# Tuning a minibinder against ribosomal protein uS8

The target is uS8, a protein of the small ribosomal subunit, here from an Elusimicrobiota bacterium. The binder is a helical miniprotein of 75 residues.

Target sequence: MDTISDMLTRIRNAVQAKKEVVEIPSSRMKKEIARVLKEEGYIANFKIFEDGKAGTLKILLRYTREKEPAITRIERVSKPSRRIYRSYQEADGGAQELGTVILSTSKGIVTSRQAKTLKVGGEILAKVW

Starting binder: GKEEFEKYIDSLSVSELRILLKVLARAVDEGYVEEVVYPGMTREELKRRLRTLYRFFGAESVEYIINEEFLPEIR

Predicted complex (target, then binder):
Amino acid sequence: MDTISDMLTRIRNAVQAKKEVVEIPSSRMKKEIARVLKEEGYIANFKIFEDGKAGTLKILLRYTREKEPAITRIERVSKPSRRIYRSYQEADGGAQELGTVILSTSKGIVTSRQAKTLKVGGEILAKVW
Amino acid sequence: GKEEFEKYIDSLSVSELRILLKVLARAVDEGYVEEVVYPGMTREELKRRLRTLYRFFGAESVEYIINEEFLPEIR
């Protein structure tokens, strides 16, 4: 099972249902993806709840007062069956790509814009709008 | 638990509900207060937001925040 795809699907489903809190089995990578989503303004915040195990990642989704979600679309890019890697020069997904591209790099989970500043390439995990 | 929280917020005035919401929203993030607290919120809107934050924080954290931040503020 692709655990990142599971995370993104749970978020997508929650947004479609206008739910505000999403609960996901925690991991270091999922926590870092949540951090990027918060820094980019797509979610209000996240927390890790410990239970003596890996814990649960709770995400508080962001909506406007008109109930429009901050996350319009979220897609998995690289999959275990087909990994997708790009240099920092190519990581934007194309010159006209909108939204945020999230990468896994040697310097951690970052956006494509951050990857260019850090001059590191990596695996393209997801795209968010 | 959740039933106890519901009874607790049912016992609060609209003014107290608004204060509790501000306190909990501040614990989410400093900027979150302005996103979820606005003038003219009805009692039901306040309660709905409080239930969301209760789920986000969990019972133990909410009890702590009530005792350490909310109660002192309304006294």

The site on the target centers on a set of β-strands, where hydrophobic Val21, Ala44 and Leu60 lie among charged residues such as Glu23, Lys47 and Lys58. Neighboring loops supply Glu20, Arg62 and Arg65.

All structures and outcomes here are computed by a prediction model rather than measured. Each mutant is made from the best design so far, called the reference, and compared with it. Its swaps carry forward only if it ranks higher.

## 1. Glu35Gln

Glu35, in the binder's third helix, forms a salt bridge with target Arg62. According to the prediction, Glu35Gln makes the binder worse at holding the target.

The mutant cannot be placed reliably on uS8. Glutamine keeps glutamate's shape but drops its charge, so losing the attraction to Arg62 is the likely cost.

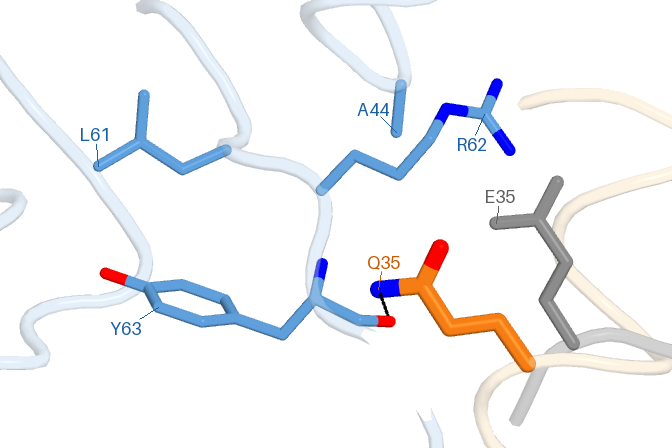
Glu35Gln near target Leu61, Arg62 and Tyr63, with the old side chain in gray, the new one in orange and target residues in blue. These views use one predicted model apiece and draw its polar contacts as dashes; a bond that most other predictions lack is treated as absent in the text.

## 2. Arg55Lys

Arg55, in the binder's fourth helix, rests on target Val21, pairs with Glu23 and makes a backbone hydrogen bond to Lys58. With Arg55Lys on the binder, predicted binding is about level with the reference.

Lysine keeps the Val21 contact and the backbone bond but loses the salt bridge, which suggests that pairing with Glu23 adds little. The swap is not kept.

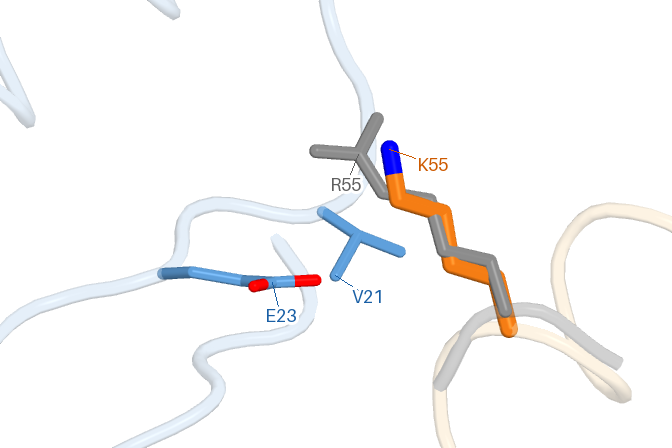
Arg55Lys beside target Val21 and Glu23.

## 3. Val28Leu

Val28, in the binder's second helix, sits against target Leu60 and makes a backbone hydrogen bond to Asn45. The modelled interaction with the target suffers in the Val28Leu mutant.

No dependable binding geometry emerges. Leucine is also hydrophobic but reaches farther, and it may not fit where the binder's backbone comes so close to the target.

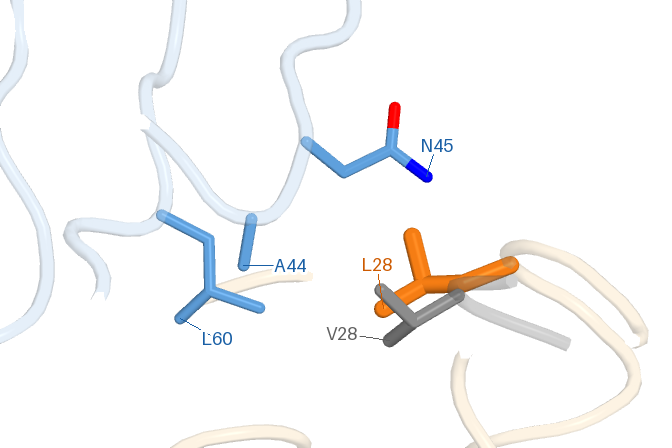
Val28Leu with target Ala44, Asn45 and Leu60.

## 4. Arg55Phe

This swap puts an aromatic ring in place of the arginine that contacts target Val21, Glu23 and Lys58. In the computed complex, the Arg55Phe mutant binds more favorably than the reference, and it becomes the new reference.

Phe55 lies against all three target residues and keeps the backbone bond to Lys58. The salt bridge goes, as does the contact between binder Tyr38 and target Arg65. Glutamate and lysine have nonpolar stems beneath their charged tips, and covering those stems along with Val21 probably outweighs the losses.

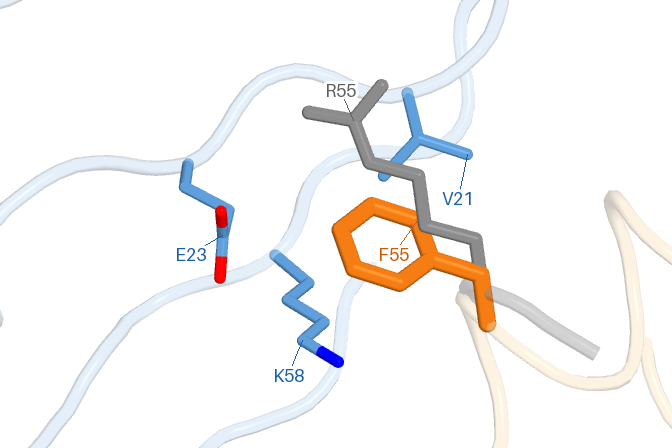
Arg55Phe with target Val21, Glu23 and Lys58.

## 5. Glu35Ser, Arg49Gln and Leu53Met

Binder Glu35 pairs with target Arg62. In the binder's fourth helix, Arg49 pairs with target Glu20 and Leu53 grazes target Leu60. Together, the swaps are predicted to loosen the binder's hold.

Met53 makes fuller contact with Leu60, but both salt bridges disappear: Ser35 only brushes target Tyr63, and Gln49 hardly reaches Glu20. The lost charge pairs plausibly cost more than the packing returns, though the effects cannot be separated.

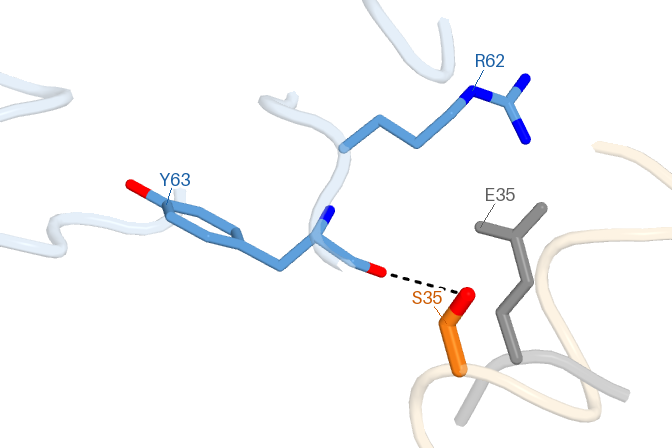
Glu35Ser near target Arg62 and Tyr63.

## 6. Glu35Asp, Arg48Lys and Phe56Tyr

Binder Glu35 and Arg48 form salt bridges with target Arg62 and Glu20, respectively. Phe56, in the binder's fourth helix, nestles among target Asn45, Phe46, Lys47, Lys58 and Leu60. With these three swaps, predicted binding is down against the reference.

Asp35 keeps its bridge, while Lys48 makes no lasting contact. Tyr56 hydrogen-bonds to the backbone of Phe46 but leaves Asn45. Elsewhere, binder Asp29 gains a bridge to target Lys38, and binder Phe55 stops resting on Lys58. The new polar bonds apparently fail to offset the losses, but no single swap can be blamed.

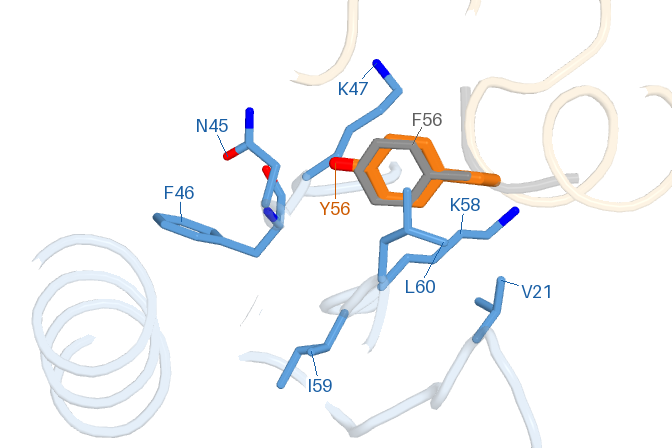
Phe56Tyr among target Asn45, Phe46, Lys47, Lys58 and Leu60.

## 7. Tyr32Ile, Glu35Lys and Phe55Leu

Tyr32, in the binder's third helix, covers target Ala44 and Leu60. Binder Glu35 pairs with target Arg62, and Phe55 lies over target Val21, Glu23 and Lys58. The modelled interaction suffers badly when all three are swapped.

The mutant's position on the target is uncertain. It gives up two aromatic rings and puts a positive charge where an acid faced Arg62, and any of these changes could contribute.

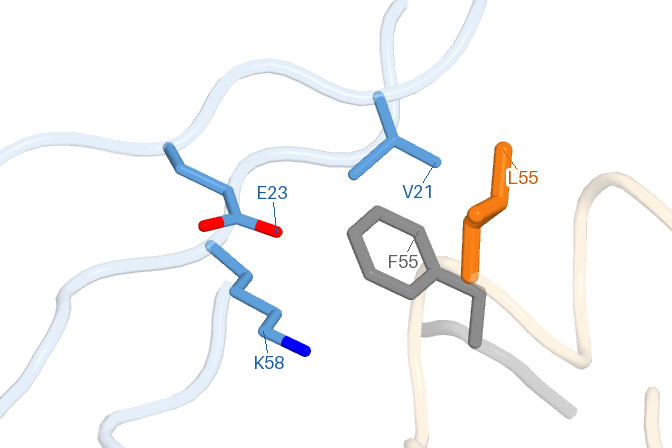
Phe55Leu with target Val21, Glu23 and Lys58.

## 8. Tyr32Trp, Leu53Phe and Phe56His

These binder positions converge on target Leu60: Tyr32 and Phe56 press against it, and Leu53 touches it lightly. In the computed complex, the mutant binds far less favorably than the reference.

There is no trustworthy arrangement to read contacts from. Two larger side chains may crowd the area, and histidine may be too small and polar to replace Phe56.

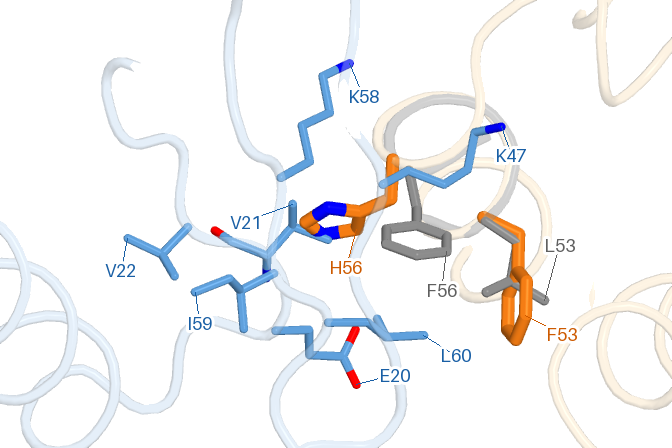
Phe56His and Leu53Phe, laid onto the reference's pose, near target Val21, Lys47, Lys58 and Leu60.

## 9. Leu71Lys

Leu71, in the binder's fifth helix, has no consistent contact with uS8. According to the prediction, Leu71Lys leaves the binder about as good at holding the target as before.

Lysine does not engage the target either, which probably explains why such a change in chemistry passes unnoticed. The reference keeps its leucine.

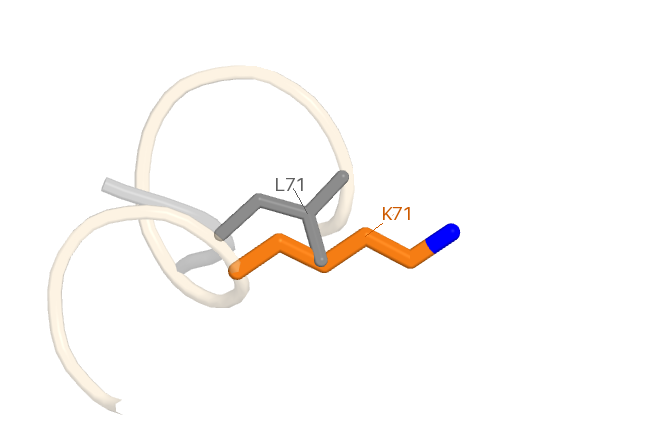
Leu71Lys, with no target residue close enough to draw.

## 10. Phe56Val

Here valine replaces the binder ring that spans target Asn45 to Lys47, Lys58 and Leu60. With Phe56Val, predicted binding is sharply down.

The model finds no convincing placement for the mutant. Valine is hydrophobic but much shorter, and it likely leaves bare much of the strand surface that the ring covers.

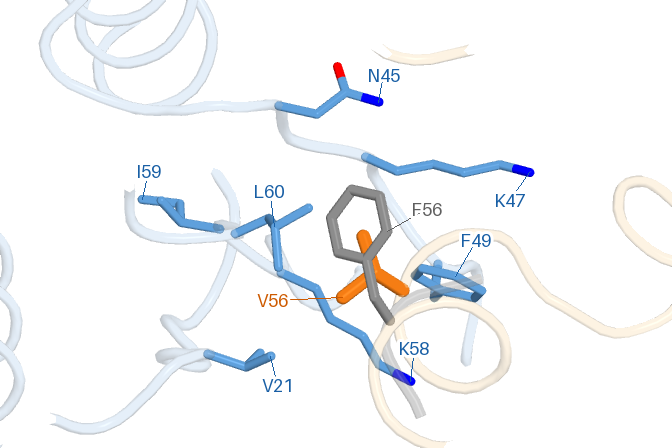
Phe56Val with target Asn45, Lys47, Lys58 and Leu60.

## 11. Phe55Ala

This swap trims binder Phe55, which covers target Val21, Glu23 and Lys58, to a methyl side chain. The computed interaction with the target suffers.

Ala55 retains only the backbone hydrogen bond to Lys58. Since that bond survives while the packing disappears, the ring's value probably lies in the surface it covers.

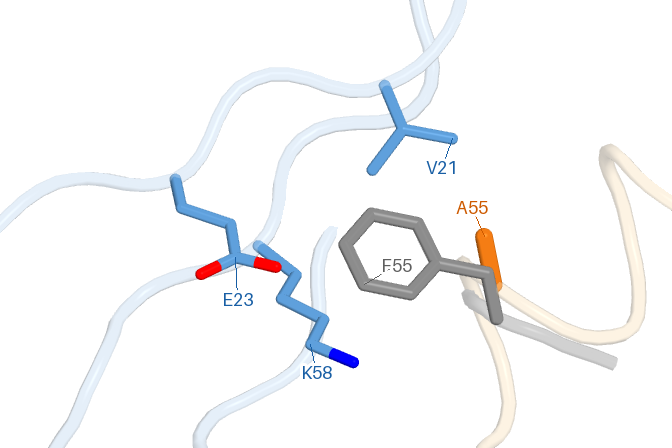
Phe55Ala with target Val21, Glu23 and Lys58.

## 12. Phe56Ile

Isoleucine now replaces binder Phe56 in its seat between target Lys47, Lys58 and Leu60. In the modelled complex, this mutant binds far less favorably than the reference.

As with valine, the binding geometry is unresolved. An extra carbon brings no rescue, suggesting that a branched aliphatic side chain cannot stand in for a broad, flat ring.

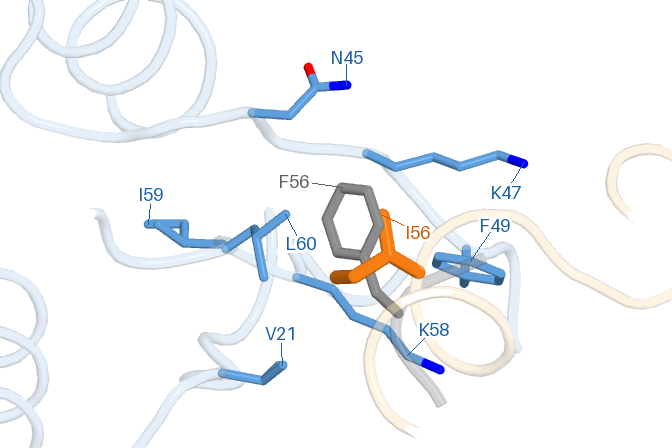
Phe56Ile with target Asn45, Lys47, Lys58 and Leu60.

## 13. Gly58Pro

Gly58 lies in the loop after the binder's fourth helix and just grazes target Phe49. Gly58Pro is predicted to make the binder much worse at holding the target.

The mutant has no reliable docked position, and so faint a contact hardly explains the drop. Glycine allows backbone angles that proline forbids, so the swap may distort the turn that follows binder Phe55 and Phe56.

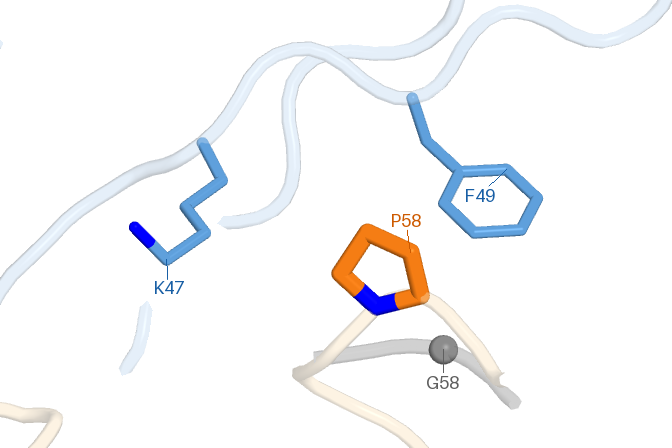
Gly58Pro near target Lys47 and Phe49.

## 14. Val28Ala, Arg48Gln and Phe55Asn

In the reference, binder Val28 touches target Ala44 and Leu60, Arg48 pairs with target Glu20, and Phe55 covers target Val21, Glu23 and Lys58. With all three swapped, predicted binding falls steeply.

Ala28 and Asn55 keep their backbone bonds to target Asn45 and Lys58 but lose their packing, and Gln48 lets go of Glu20. The blame cannot be divided, but backbone bonds seem unable to make up for missing side-chain contacts.

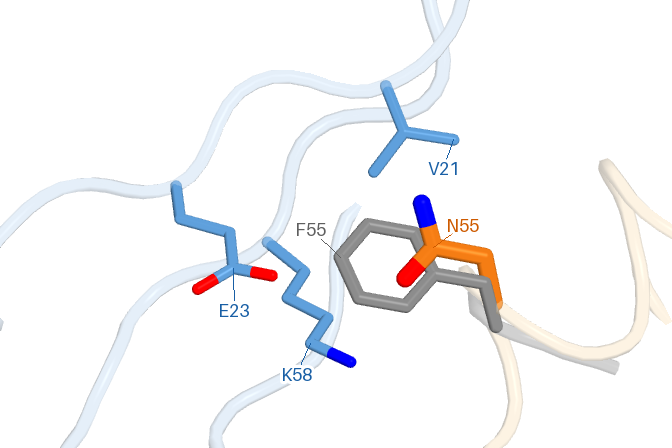
Phe55Asn with target Val21, Glu23 and Lys58.

## 15. Glu35Tyr

Tyrosine replaces the binder acid that pairs with target Arg62. The predicted interaction between the target and this mutant suffers.

Tyr35 settles against target Tyr63 and Thr64, but the salt bridge is gone. Trading a charge pair for a ring helps at binder position 55, whereas here the negative charge appears to be worth more.

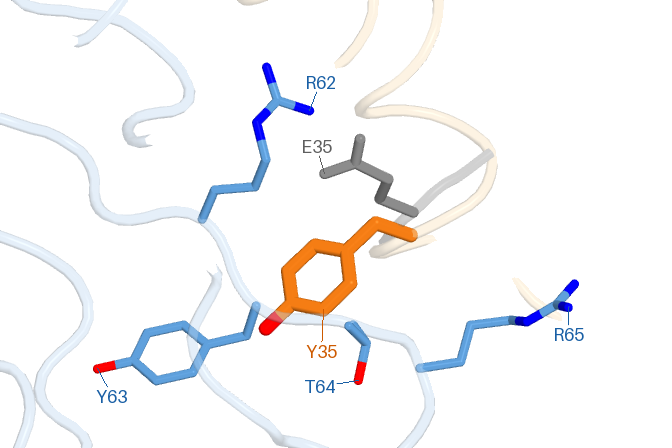
Glu35Tyr beside target Arg62, Tyr63, Thr64 and Arg65.

## 16. Phe56Met

Long, flexible methionine replaces binder Phe56, which contacts target Asn45 to Lys47, Lys58 and Leu60. In the computed complex, the mutant binds far less favorably than the reference.

Met56 reaches all the same residues, plus target Val21 and Ile59, while binder Val28 loses its backbone bond to Asn45. Touching more residues need not mean fitting better: the rigid ring may help seat the rest of the binder.

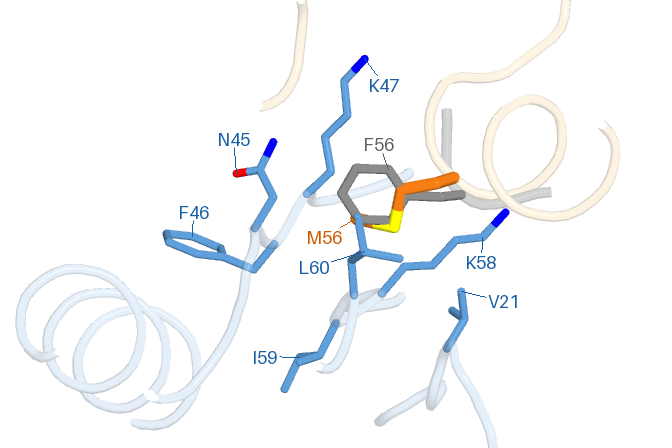
Phe56Met among target Val21, Asn45, Lys47, Ile59 and Leu60.

## 17. Leu53Val, Phe57Trp and Ser61Asp

These binder residues make only glancing contacts in the reference: Leu53 with target Leu60, Phe57 with target Lys47 and Phe49, and Ser61, in the fifth helix, with Lys47. According to the prediction, the swaps weaken the binder's hold.

Trp57 leans on Lys47 and makes a backbone hydrogen bond to it, Asp61 adds a salt bridge to the same lysine, and Val53 loses touch with the target. These changes look mostly favorable, so the contacts do not explain the result.

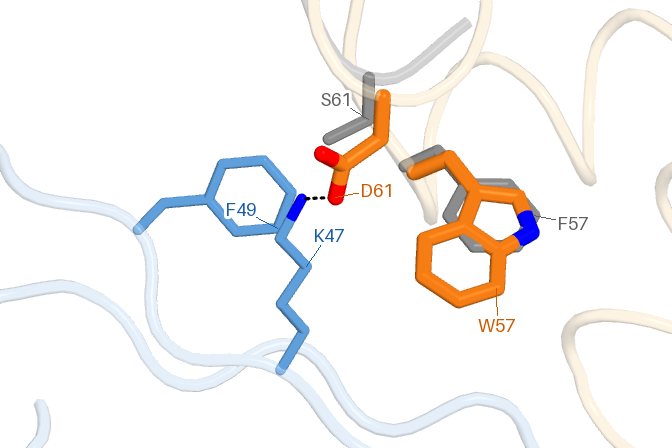
Phe57Trp and Ser61Asp near target Lys47 and Phe49.

## 18. Glu35Asp

This swap shortens the binder acid facing target Arg62 by one carbon. With Glu35Asp alone, predicted binding is up, and the mutant becomes the reference.

Asp35 keeps the salt bridge, and binder Tyr38 regains its contact with target Arg65. The shorter acid may hold the same charge pair with less flexibility or better spacing. In hindsight, the decline in mutant 6 probably involves the swaps that accompany it there.

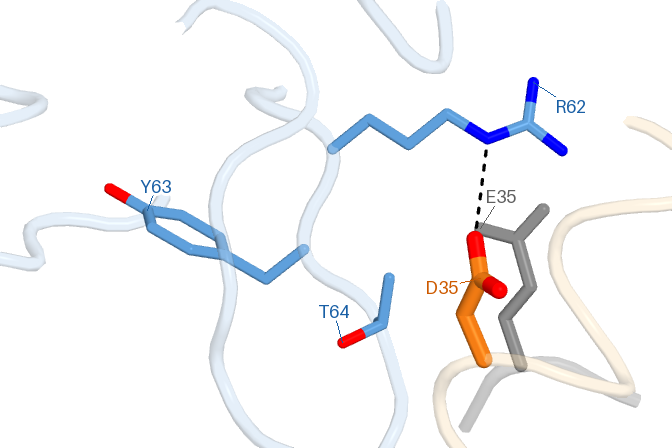
Glu35Asp with target Arg62, Tyr63 and Thr64.

## 19. Arg18Tyr, Glu34Pro and Phe70Tyr

Glu34, in the binder's third helix, makes a backbone hydrogen bond to target Arg65. Arg18 and Phe70, in its second and fifth helices, have no persistent target contact. The modelled interaction benefits from the three swaps, and all are kept.

Pro34 only skims Arg65, and neither tyrosine engages the target, but binder Gly31 gains a backbone hydrogen bond to target Arg62. Proline might stiffen the local backbone in a helpful shape, though no swap is tested alone and the credit belongs to the set.

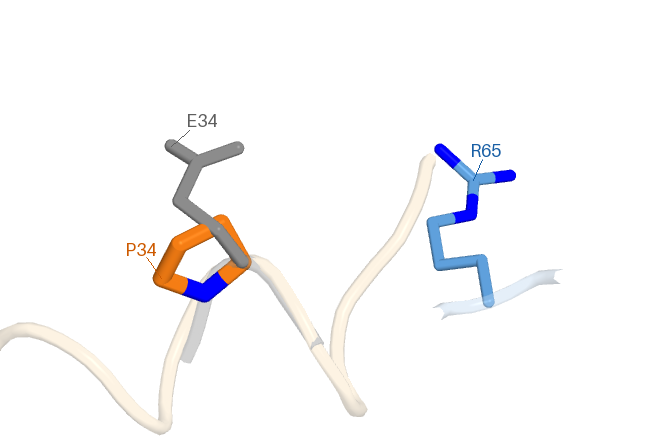
Glu34Pro beside target Arg65.

## The best design

Mutant 19 is the best overall, carrying Arg18Tyr, Glu34Pro, Glu35Asp, Arg55Phe and Phe70Tyr. Its predicted binding is far better than the starting binder's, and its interface is modelled with confidence.

Final binder: GKEEFEKYIDSLSVSELYILLKVLARAVDEGYVPDVVYPGMTREELKRRLRTLYFFFGAESVEYIINEEYLPEIR

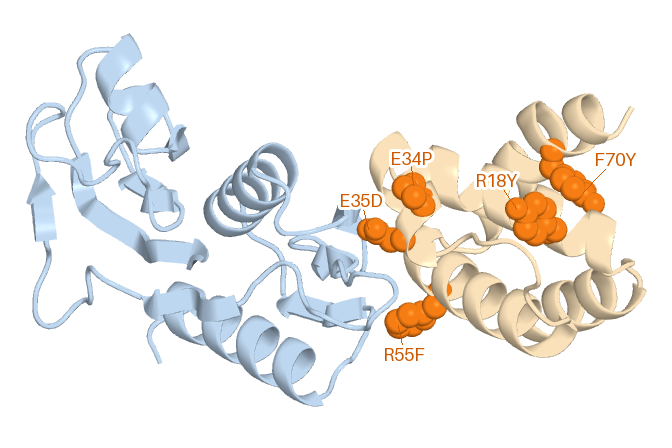
The final complex, with the target in pale blue, the binder in pale orange and side chains that differ from the start as orange spheres.

## What uS8 wants from a binder

The predictions favor neighboring phenylalanines at binder positions 55 and 56, laid across the target's strands. Phe56 is especially demanding, since valine, isoleucine and methionine each cost a great deal. At position 55, a ring over target Val21, Glu23 and Lys58 does better than a positive charge or a small side chain. Binder Val28 and Tyr32 extend the patch over target Ala44 and Leu60. Valine is preferred to leucine at 28, while the evidence for Tyr32 comes only from combined swaps.

At the target's loops, the predictions favor complementary charges. Binder position 35 needs an acid for target Arg62, preferably aspartate. The best design also holds target Glu20 with Arg48, Arg49 and Thr52, and target Arg65 with Tyr38, though none of these is tested alone. Backbone hydrogen bonds from binder positions 28, 31 and 55 complete the interface.

The changes to avoid, by these predictions, are removing either central ring, neutralizing position 35, lengthening Val28 to leucine and putting proline in place of binder Gly58.